# Mutating a minibinder against a bacteriocin immunity protein

The target is a bacteriocin immunity protein from Lactobacillales.

Target sequence: MAQLKWYAGGQERGKVAVDLLTQLISELKASDDDNKKGLADLVQSFINEIKQGICAVPLSLSRLNIEVSNYLTTNQIVLSEKESKLFKEVAGLSQIRYGY

Starting binder sequence: DEDEEDEWENADYDLDEELDRLKRAHNKLKRLVKRQGLSEDSDVVWNYRQQKRDMKRLVKIVERIKKKQ

Predicted structure:
């Protein structure tokens, strides 16, 4: 498995994030919950942002974490175990330090 | 650590504006967590606690970059 670094892997970190977020969207849509469909749309907007390279990936991921948390709280959504795991994996990407 | 600063300095976006967007979103989450009395076991509270640490770190990085300008 390739080693992840902020500087050396900014683009690589973005690719890992998009992969995880795509899996999260698939899980959210499988639930047939309208609130989770809206959450999937929010997550998709961040995928688009990351692919476009508009902002440094750590800033995009931090804002994603906050916006998703706001959405969950506002709509009283409880994530499944698999959805929660995927969300936490994405949140962990923003905490990986350069060089360790 | 210096490699991290180089990436941020070469960014093609407004660091102040993006940090401000992040601060506004964080303040909204803070109010929601306080008002609703959420369980310490919830995903939202867990993530809010991680976000506080991330926010402090990001603010310091942005301030350091601005001092170099």
């Amino acid at each position: 498995m390739a080693q992840l670094k902020w500087y050396a892997g900014g683009q690589e970190r973005g690719k890992v994030a998009v992969d995880l977020l795509t899996q999260l969207i698939s899980e959210l849509k499988a639930s047939d919950d309208d609130n989770k469909k809206g959450l999937a749309d929010l997550v998709q907007s961040f995928i688009n942002e990351i692919k476009q390279g508009i902002c440094a990936v750590p800033l995009s991921l931090s804002r994603l974490n906050i916006e998703v948390s706001n959405y969950l709280t506002t709509n009283q959504i409880v994530l499944s175990e698999k959805e929660s795991k995927l969300f936490k994996e994405v949140a962990g990407l923003s905490q990986i330090r350069y060089g360790y | 650590d210096e490699d991290e600063e180089d990436e941020w300095e070469n960014a093609d976006y407004d660091l102040d504006e993006e940090l401000d967007r992040l601060k506004r979103a964080h303040n909204k989450l803070k109010r929601l967590v306080k008002r609703q009395g959420l369980s310490e076991d919830s995903d939202v509270v867990w993530n809010y606690r991680q976000q506080k640490r991330d926010m402090k770190r990001l603010v310091k990085i942005v301030e350091r970059i601005k001092k170099k300008q």

All structures and binding effects here are computed predictions, not laboratory measurements.

## D1S

Q: What does D1S do at the binder's N-terminus?

A: The variant scores level with the starting design, which remains the incumbent. D1 only grazes target Y98 and serine makes no lasting contact, so little seems to be at stake.

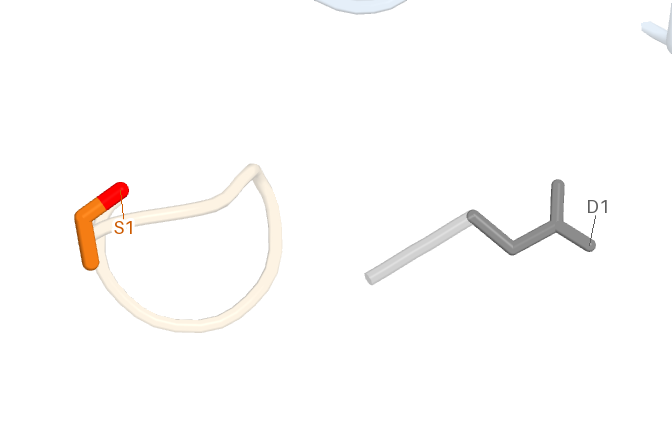
D1S, with the old binder overlaid on the new pose and no target residue near enough to draw; close-ups show old side chains in gray, new ones in orange and target residues in blue. Each close-up shows one of several predicted models, with close polar atoms joined by dashes; only those that persist from model to model count as bonds in the text.

## L58H

Q: How does L58H in the binder's third helix fare?

A: It outperforms the incumbent in silico and replaces it. Leucine hardly reaches target L59 and S62, whereas histidine rests against P58 and L59 and hydrogen-bonds to S62. Binder Q51 also engages S62. A flat ring with polar nitrogens plausibly suits this spot, where nonpolar side chains adjoin a hydroxyl.

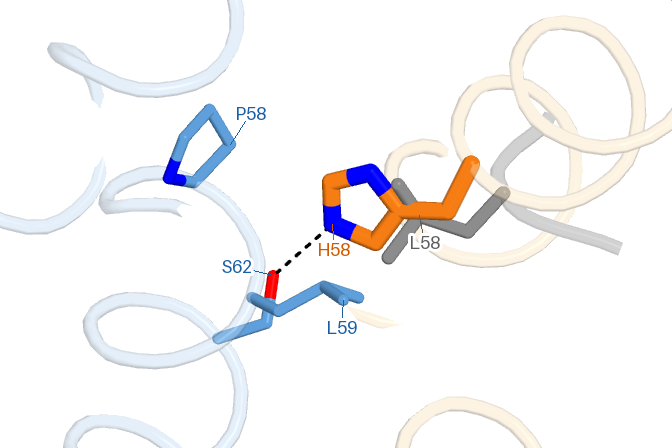
L58H beside target P58, L59 and S62.

## E18L and N47Q

Q: What happens when E18L is combined with N47Q?

A: The pair scores far below the incumbent and is dropped. Binder E18 lies against target C55, and binder N47 against target N65 and F87. The variant cannot be placed reliably on the target, so there are no new contacts to explain the loss or assign it to either mutation.

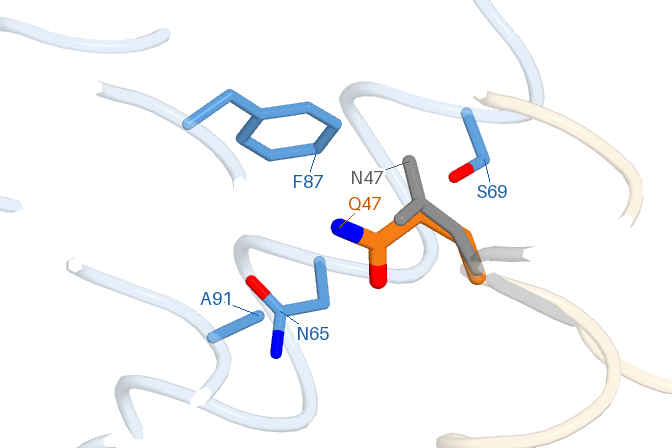
N47Q with target N65, S69, F87 and A91.

## K28A and L29V

Q: What follows from K28A and L29V in the second helix?

A: This variant underperforms in silico and is discarded. Alanine gives up only a faint touch on target N70, but valine keeps just I66 from leucine's contacts with target I66, S69 and N70. Binder E7 also leaves target Y98. Valine's shorter reach may matter, though the mutations are not tested separately.

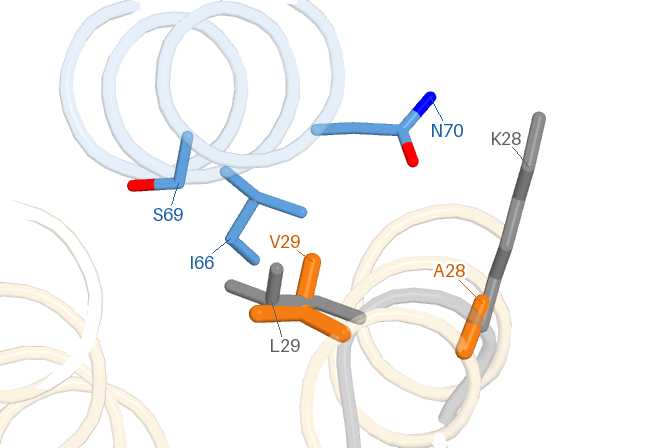
L29V and K28A near target I66, S69 and N70.

## E18Q and L22V

Q: How do E18Q and L22V compare with the incumbent?

A: Together they score above it, and both are carried forward. Glutamine keeps glutamate's contact with target C55, adds L59 and hydrogen-bonds to the A56 backbone. Valine trades target I66 for L59 while retaining S62 and R63. Binder Y13 also gains backbone hydrogen bonds to target G53 and C55. Closer pairing with this target loop may explain the gain, but neither mutation can claim it alone.

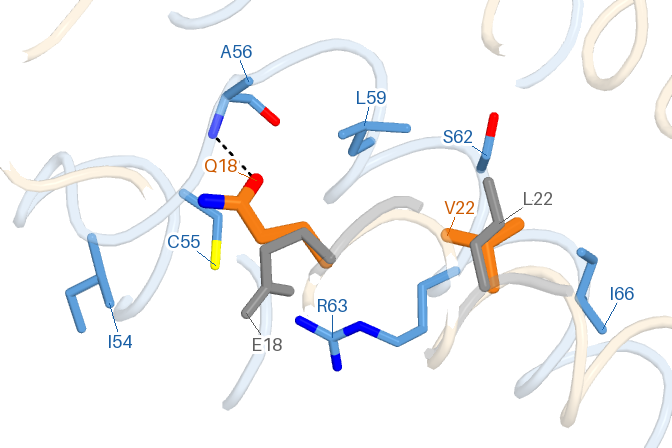
L22V and E18Q with target C55, A56, L59, S62, R63 and I66.

## Q36D

Q: What is the effect of Q36D at the end of the second helix?

A: It scores below the incumbent and is not kept. Both side chains merely brush target T73, so local contacts do not explain the result. Farther away, binder R57 loses its hydrogen bond to the target's S94 backbone.

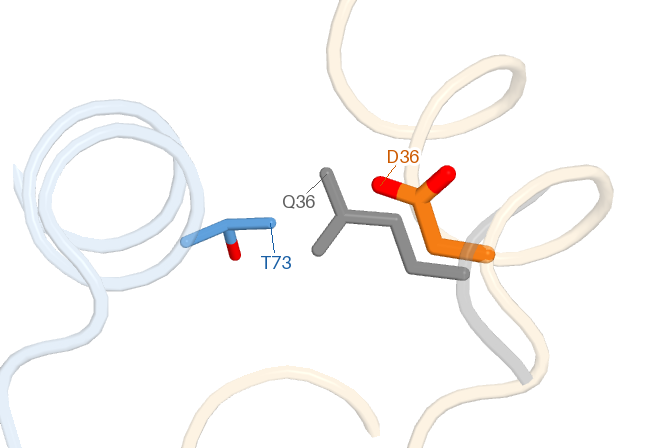
Q36D next to target T73.

## K28P and V44L

Q: How does the binder respond to K28P with V44L?

A: It underperforms by a wide margin in silico, and the incumbent stays. Proline nearly loses lysine's contact with target N70, leucine meets T73 in place of valine's S69 and L72, and the pose shifts. Proline lacks the backbone NH that a helix needs, and leucine may be too long here. Either could be responsible.

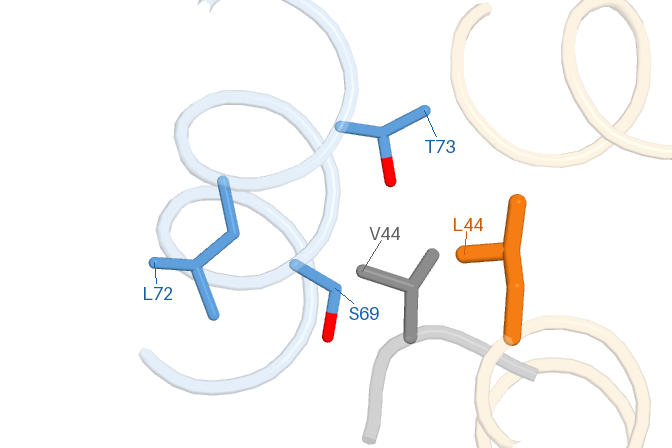
V44L with target S69, L72 and T73.

## V22I and Q51E

Q: What comes of V22I together with Q51E?

A: The variant scores below the incumbent and is set aside. Isoleucine loses valine's contact with target S62. Glutamate keeps glutamine's hydrogen bond to S62 and adds another to target N65, yet binder E7 loses its salt bridge with target R13. A local hydrogen bond can thus accompany an overall loss.

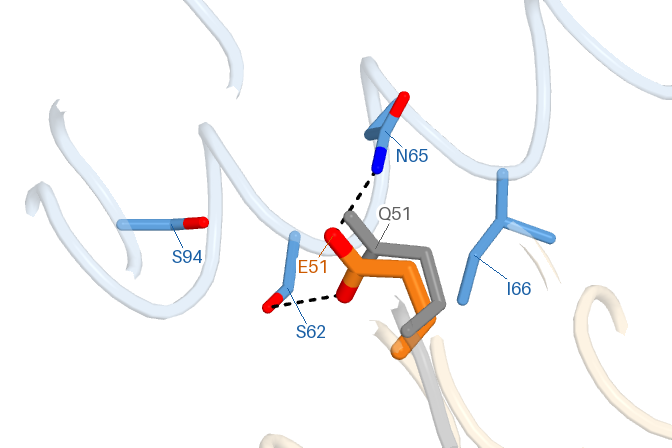
Q51E among target S62, N65, I66 and S94.

## D1S and W8F

Q: What does D1S do in combination with W8F?

A: This pair outperforms in silico and becomes the incumbent. Serine only skims target R97, while phenylalanine keeps tryptophan's contacts with target P58 and L59 and adds A56. Since D1S alone made no difference earlier, the smaller ring's fit is the likelier cause. The gain comes despite binder H58 losing its hydrogen bond to target S62.

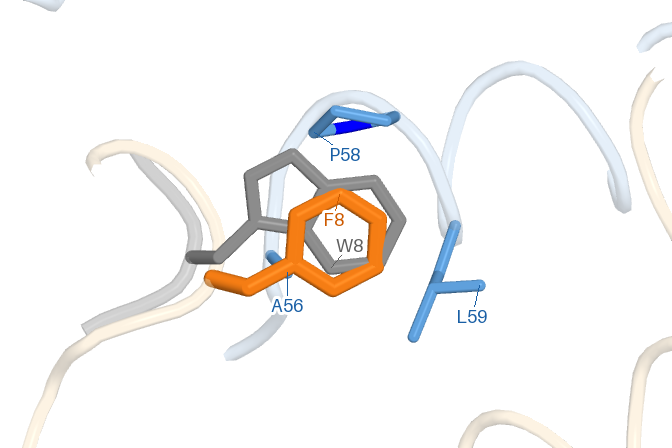
W8F against target A56, P58 and L59.

## H26F and Q50L

Q: Where do H26F and Q50L leave the design?

A: It scores above the incumbent, so both mutations are kept. Phenylalanine lies against target I66, as histidine does. Leucine gives up glutamine's hydrogen bond to target S94, retains Q95 and adds A91. Both put nonpolar side chains against nonpolar target residues, which may account for their joint benefit.

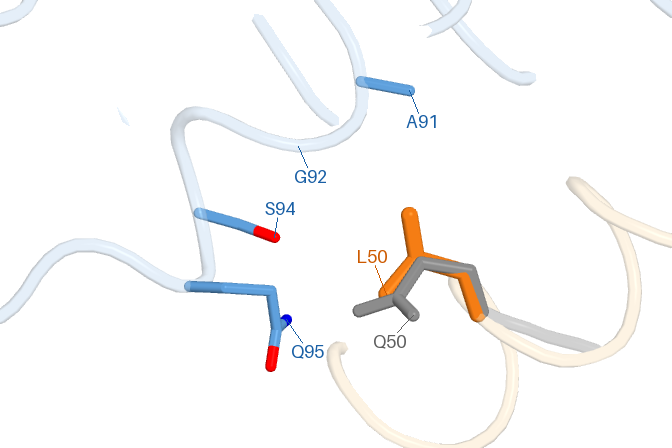
Q50L with target A91, G92, S94 and Q95.

## E7K

Q: What does the charge reversal E7K do in the first helix?

A: It underperforms in silico and is rejected. Glutamate forms a salt bridge with target R13, hydrogen-bonds to the G10 backbone and nestles against G9, G10, P58 and Y98. Lysine holds none of these, the pose moves, and binder F8 leaves its patch. Losing the acid and bringing a positive charge toward R13 probably dislodges this helix.

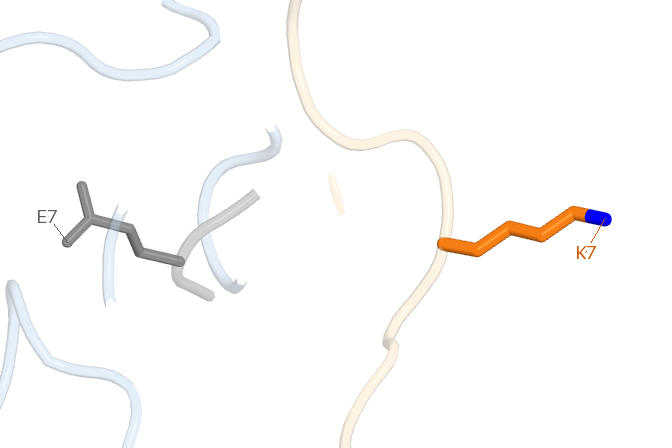
E7K, with the old binder overlaid on the new pose and no target residue close enough to show.

## D3N

Q: How much does D3N change?

A: The variant scores about even with the incumbent and is not adopted. Aspartate rests on target Y98, while asparagine scarcely meets it. Neither that contact nor the charge appears essential.

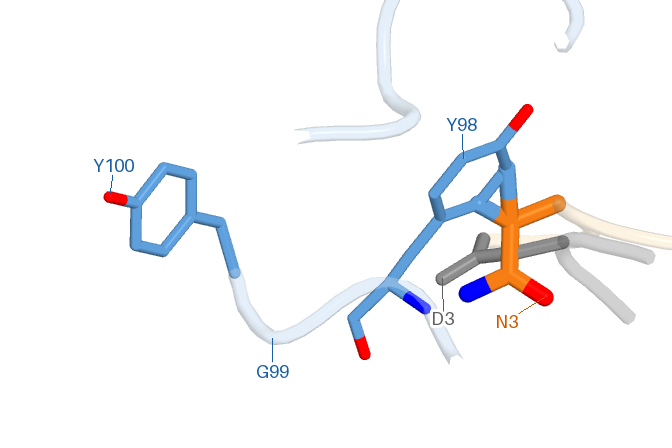
D3N near target Y98, G99 and Y100.

## Q51E and D54N

Q: How does Q51E fare alongside D54N?

A: The pair matches the incumbent in silico, so neither is retained. Glutamate again adds a hydrogen bond to target N65, while asparagine keeps aspartate's bond to target S94 but loses Q95. These effects may cancel. The tie also casts suspicion on V22I in the earlier pairing, without isolating it.

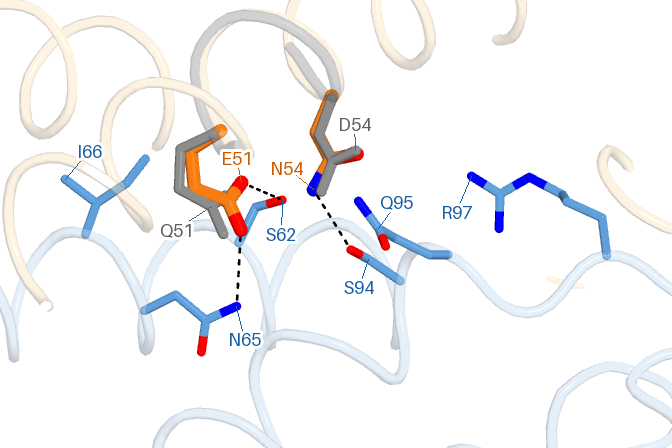
Q51E and D54N with target S62, N65, I66, S94 and Q95.

## A25L

Q: What is the result of A25L?

A: It scores on a par with the incumbent, which stays. Leucine adds target R63 to alanine's contacts with I66 and E67, but the binder's backbone hydrogen bonds to target N70 disappear, and binder F26 leaves I66. The extra bulk seems only to exchange contacts.

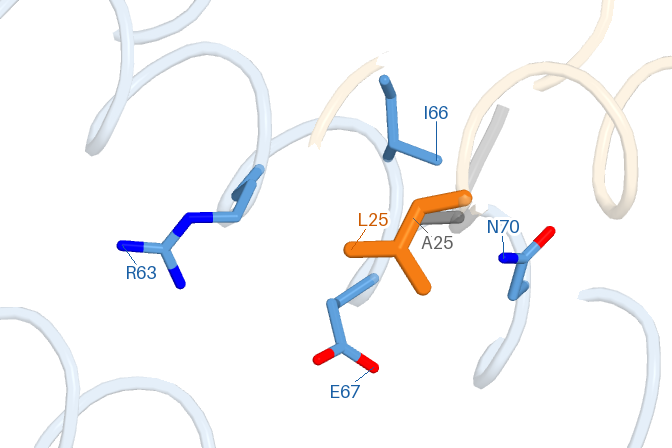
A25L facing target R63, I66, E67 and N70.

## L19F and L29Y

Q: What happens with the aromatic mutations L19F and L29Y?

A: The variant scores far below the incumbent and is abandoned. Binder position 19 hardly touches target L59 either way. Tyrosine keeps leucine's contacts with target I66 and S69 and lies against N70, but the backbone hydrogen bonds from binder positions 25 and 29 to N70 are lost. A25L loses those without penalty, so the contacts leave a drop this large unexplained.

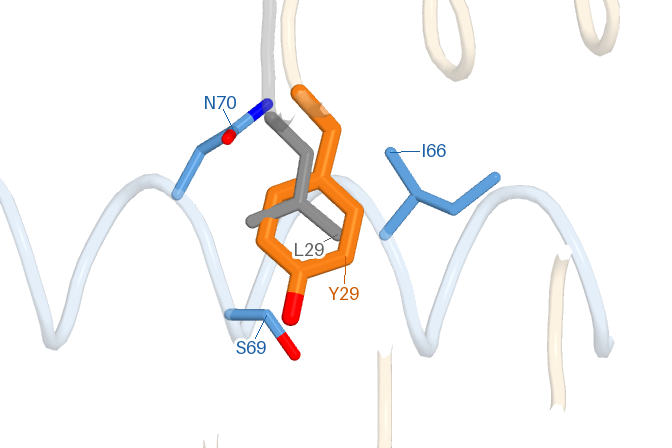
L29Y with target I66, S69 and N70.

## R21S

Q: What difference does R21S make?

A: It scores much the same, and the incumbent is unchanged. Binder R21 lies against target R63, close to a like charge, while serine barely reaches it. Relief from repulsion may be offset by lost packing.

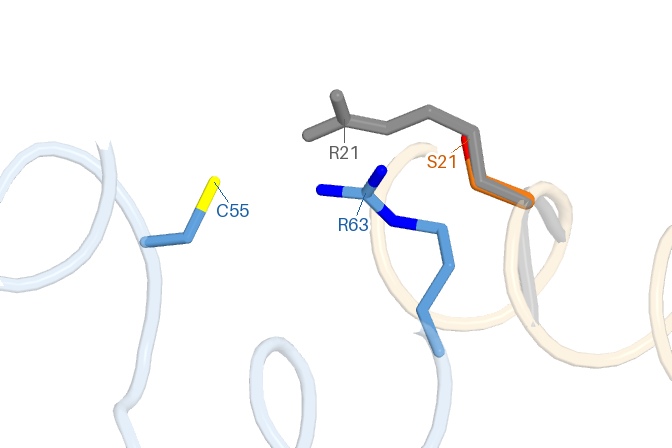
R21S near target C55 and R63.

## Q36V

Q: How does Q36V compare?

A: It ties with the incumbent in silico and is not carried forward. Valine settles against target T73, which glutamine only brushes, while binder V22 loses target S62 and R63. Position 36 evidently tolerates valine better than aspartate, perhaps because valine is uncharged and more nonpolar.

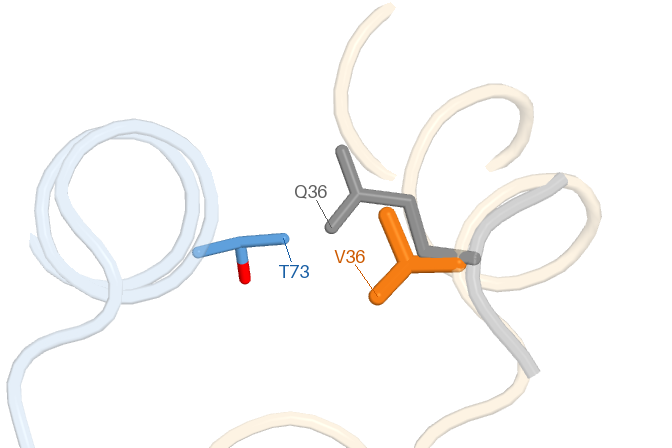
Q36V beside target T73.

## E7Q and Q18R

Q: What do E7Q and Q18R do together?

A: They underperform in silico, and both are dropped. Q7 hydrogen-bonds to target R13 but cannot form a salt bridge, and it loses G9 and Y98. R18 bonds to the target's I54 backbone instead of A56 and loses L59. The result fits a preference for an acid at position 7, though arginine may share the blame.

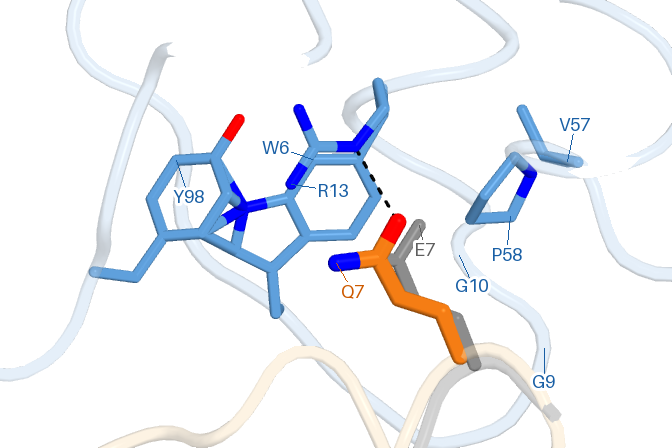
E7Q with target G9, G10, R13, P58 and Y98.

## F8L and R53T

Q: What is the outcome of F8L with R53T?

A: The variant scores below the incumbent, which stands. Leucine keeps none of phenylalanine's contacts with target A56, P58 and L59, while threonine forfeits only arginine's light touch on target Q95. Loss of the ring is the more plausible cause, although it is not isolated.

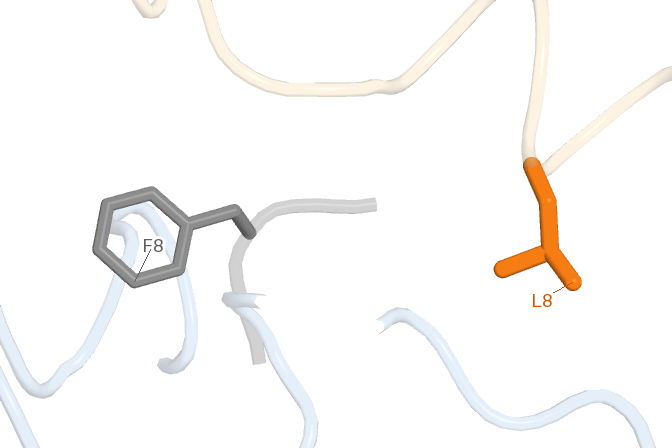
F8L, with the old binder overlaid on the new pose and no target residue within drawing range.

## What the target wants from a binder

The best design carries D1S, W8F, E18Q, L22V, H26F, Q50L and L58H. It scores far above the starting design, and its interface is predicted with confidence.

Final binder sequence: SEDEEDEFENADYDLDEQLDRVKRAFNKLKRLVKRQGLSEDSDVVWNYRLQKRDMKRHVKIVERIKKKQ

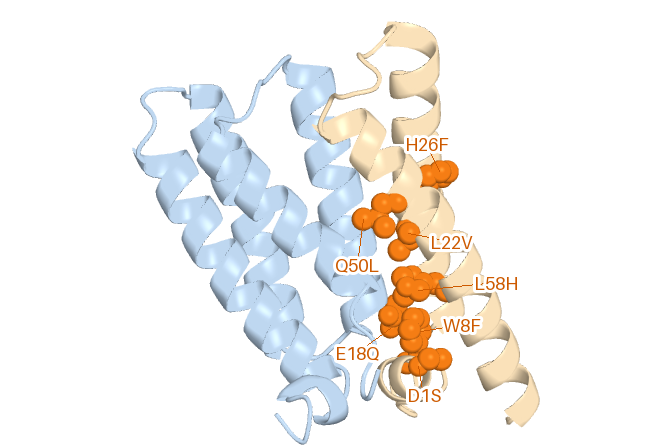
The final complex, with the target in pale blue, the binder in pale orange and the mutated side chains as orange spheres.

The predictions favor an acid at binder position 7, facing target R13, and rings at positions 8 and 58 against target P58 and L59, with phenylalanine and histidine doing best. Binder Y13 and Q18 supply hydrogen bonds to the target's backbone at C55 and A56.

Along the target helix from L59 to T73, the favored design uses the binder's nonpolar V22, F26, L29 and V44, while N47 and Q51 form hydrogen bonds. On the neighboring helix, binder L50 covers target A91 and Q95, binder D43 pairs with target K88, and binder D54 bonds to target S94 and Q95. Several of these choices rest on paired mutations, and Y13 and D43 are never varied.

The predictions argue against lysine at binder position 7 and aspartate at 36. Less certainly, they disfavor removing the ring at 8, placing proline at 28, enlarging V44, or replacing Q18, V22, L29 or N47 with the alternatives tried. Positions 1, 3, 21 and 25 accept the tested mutations with little predicted change.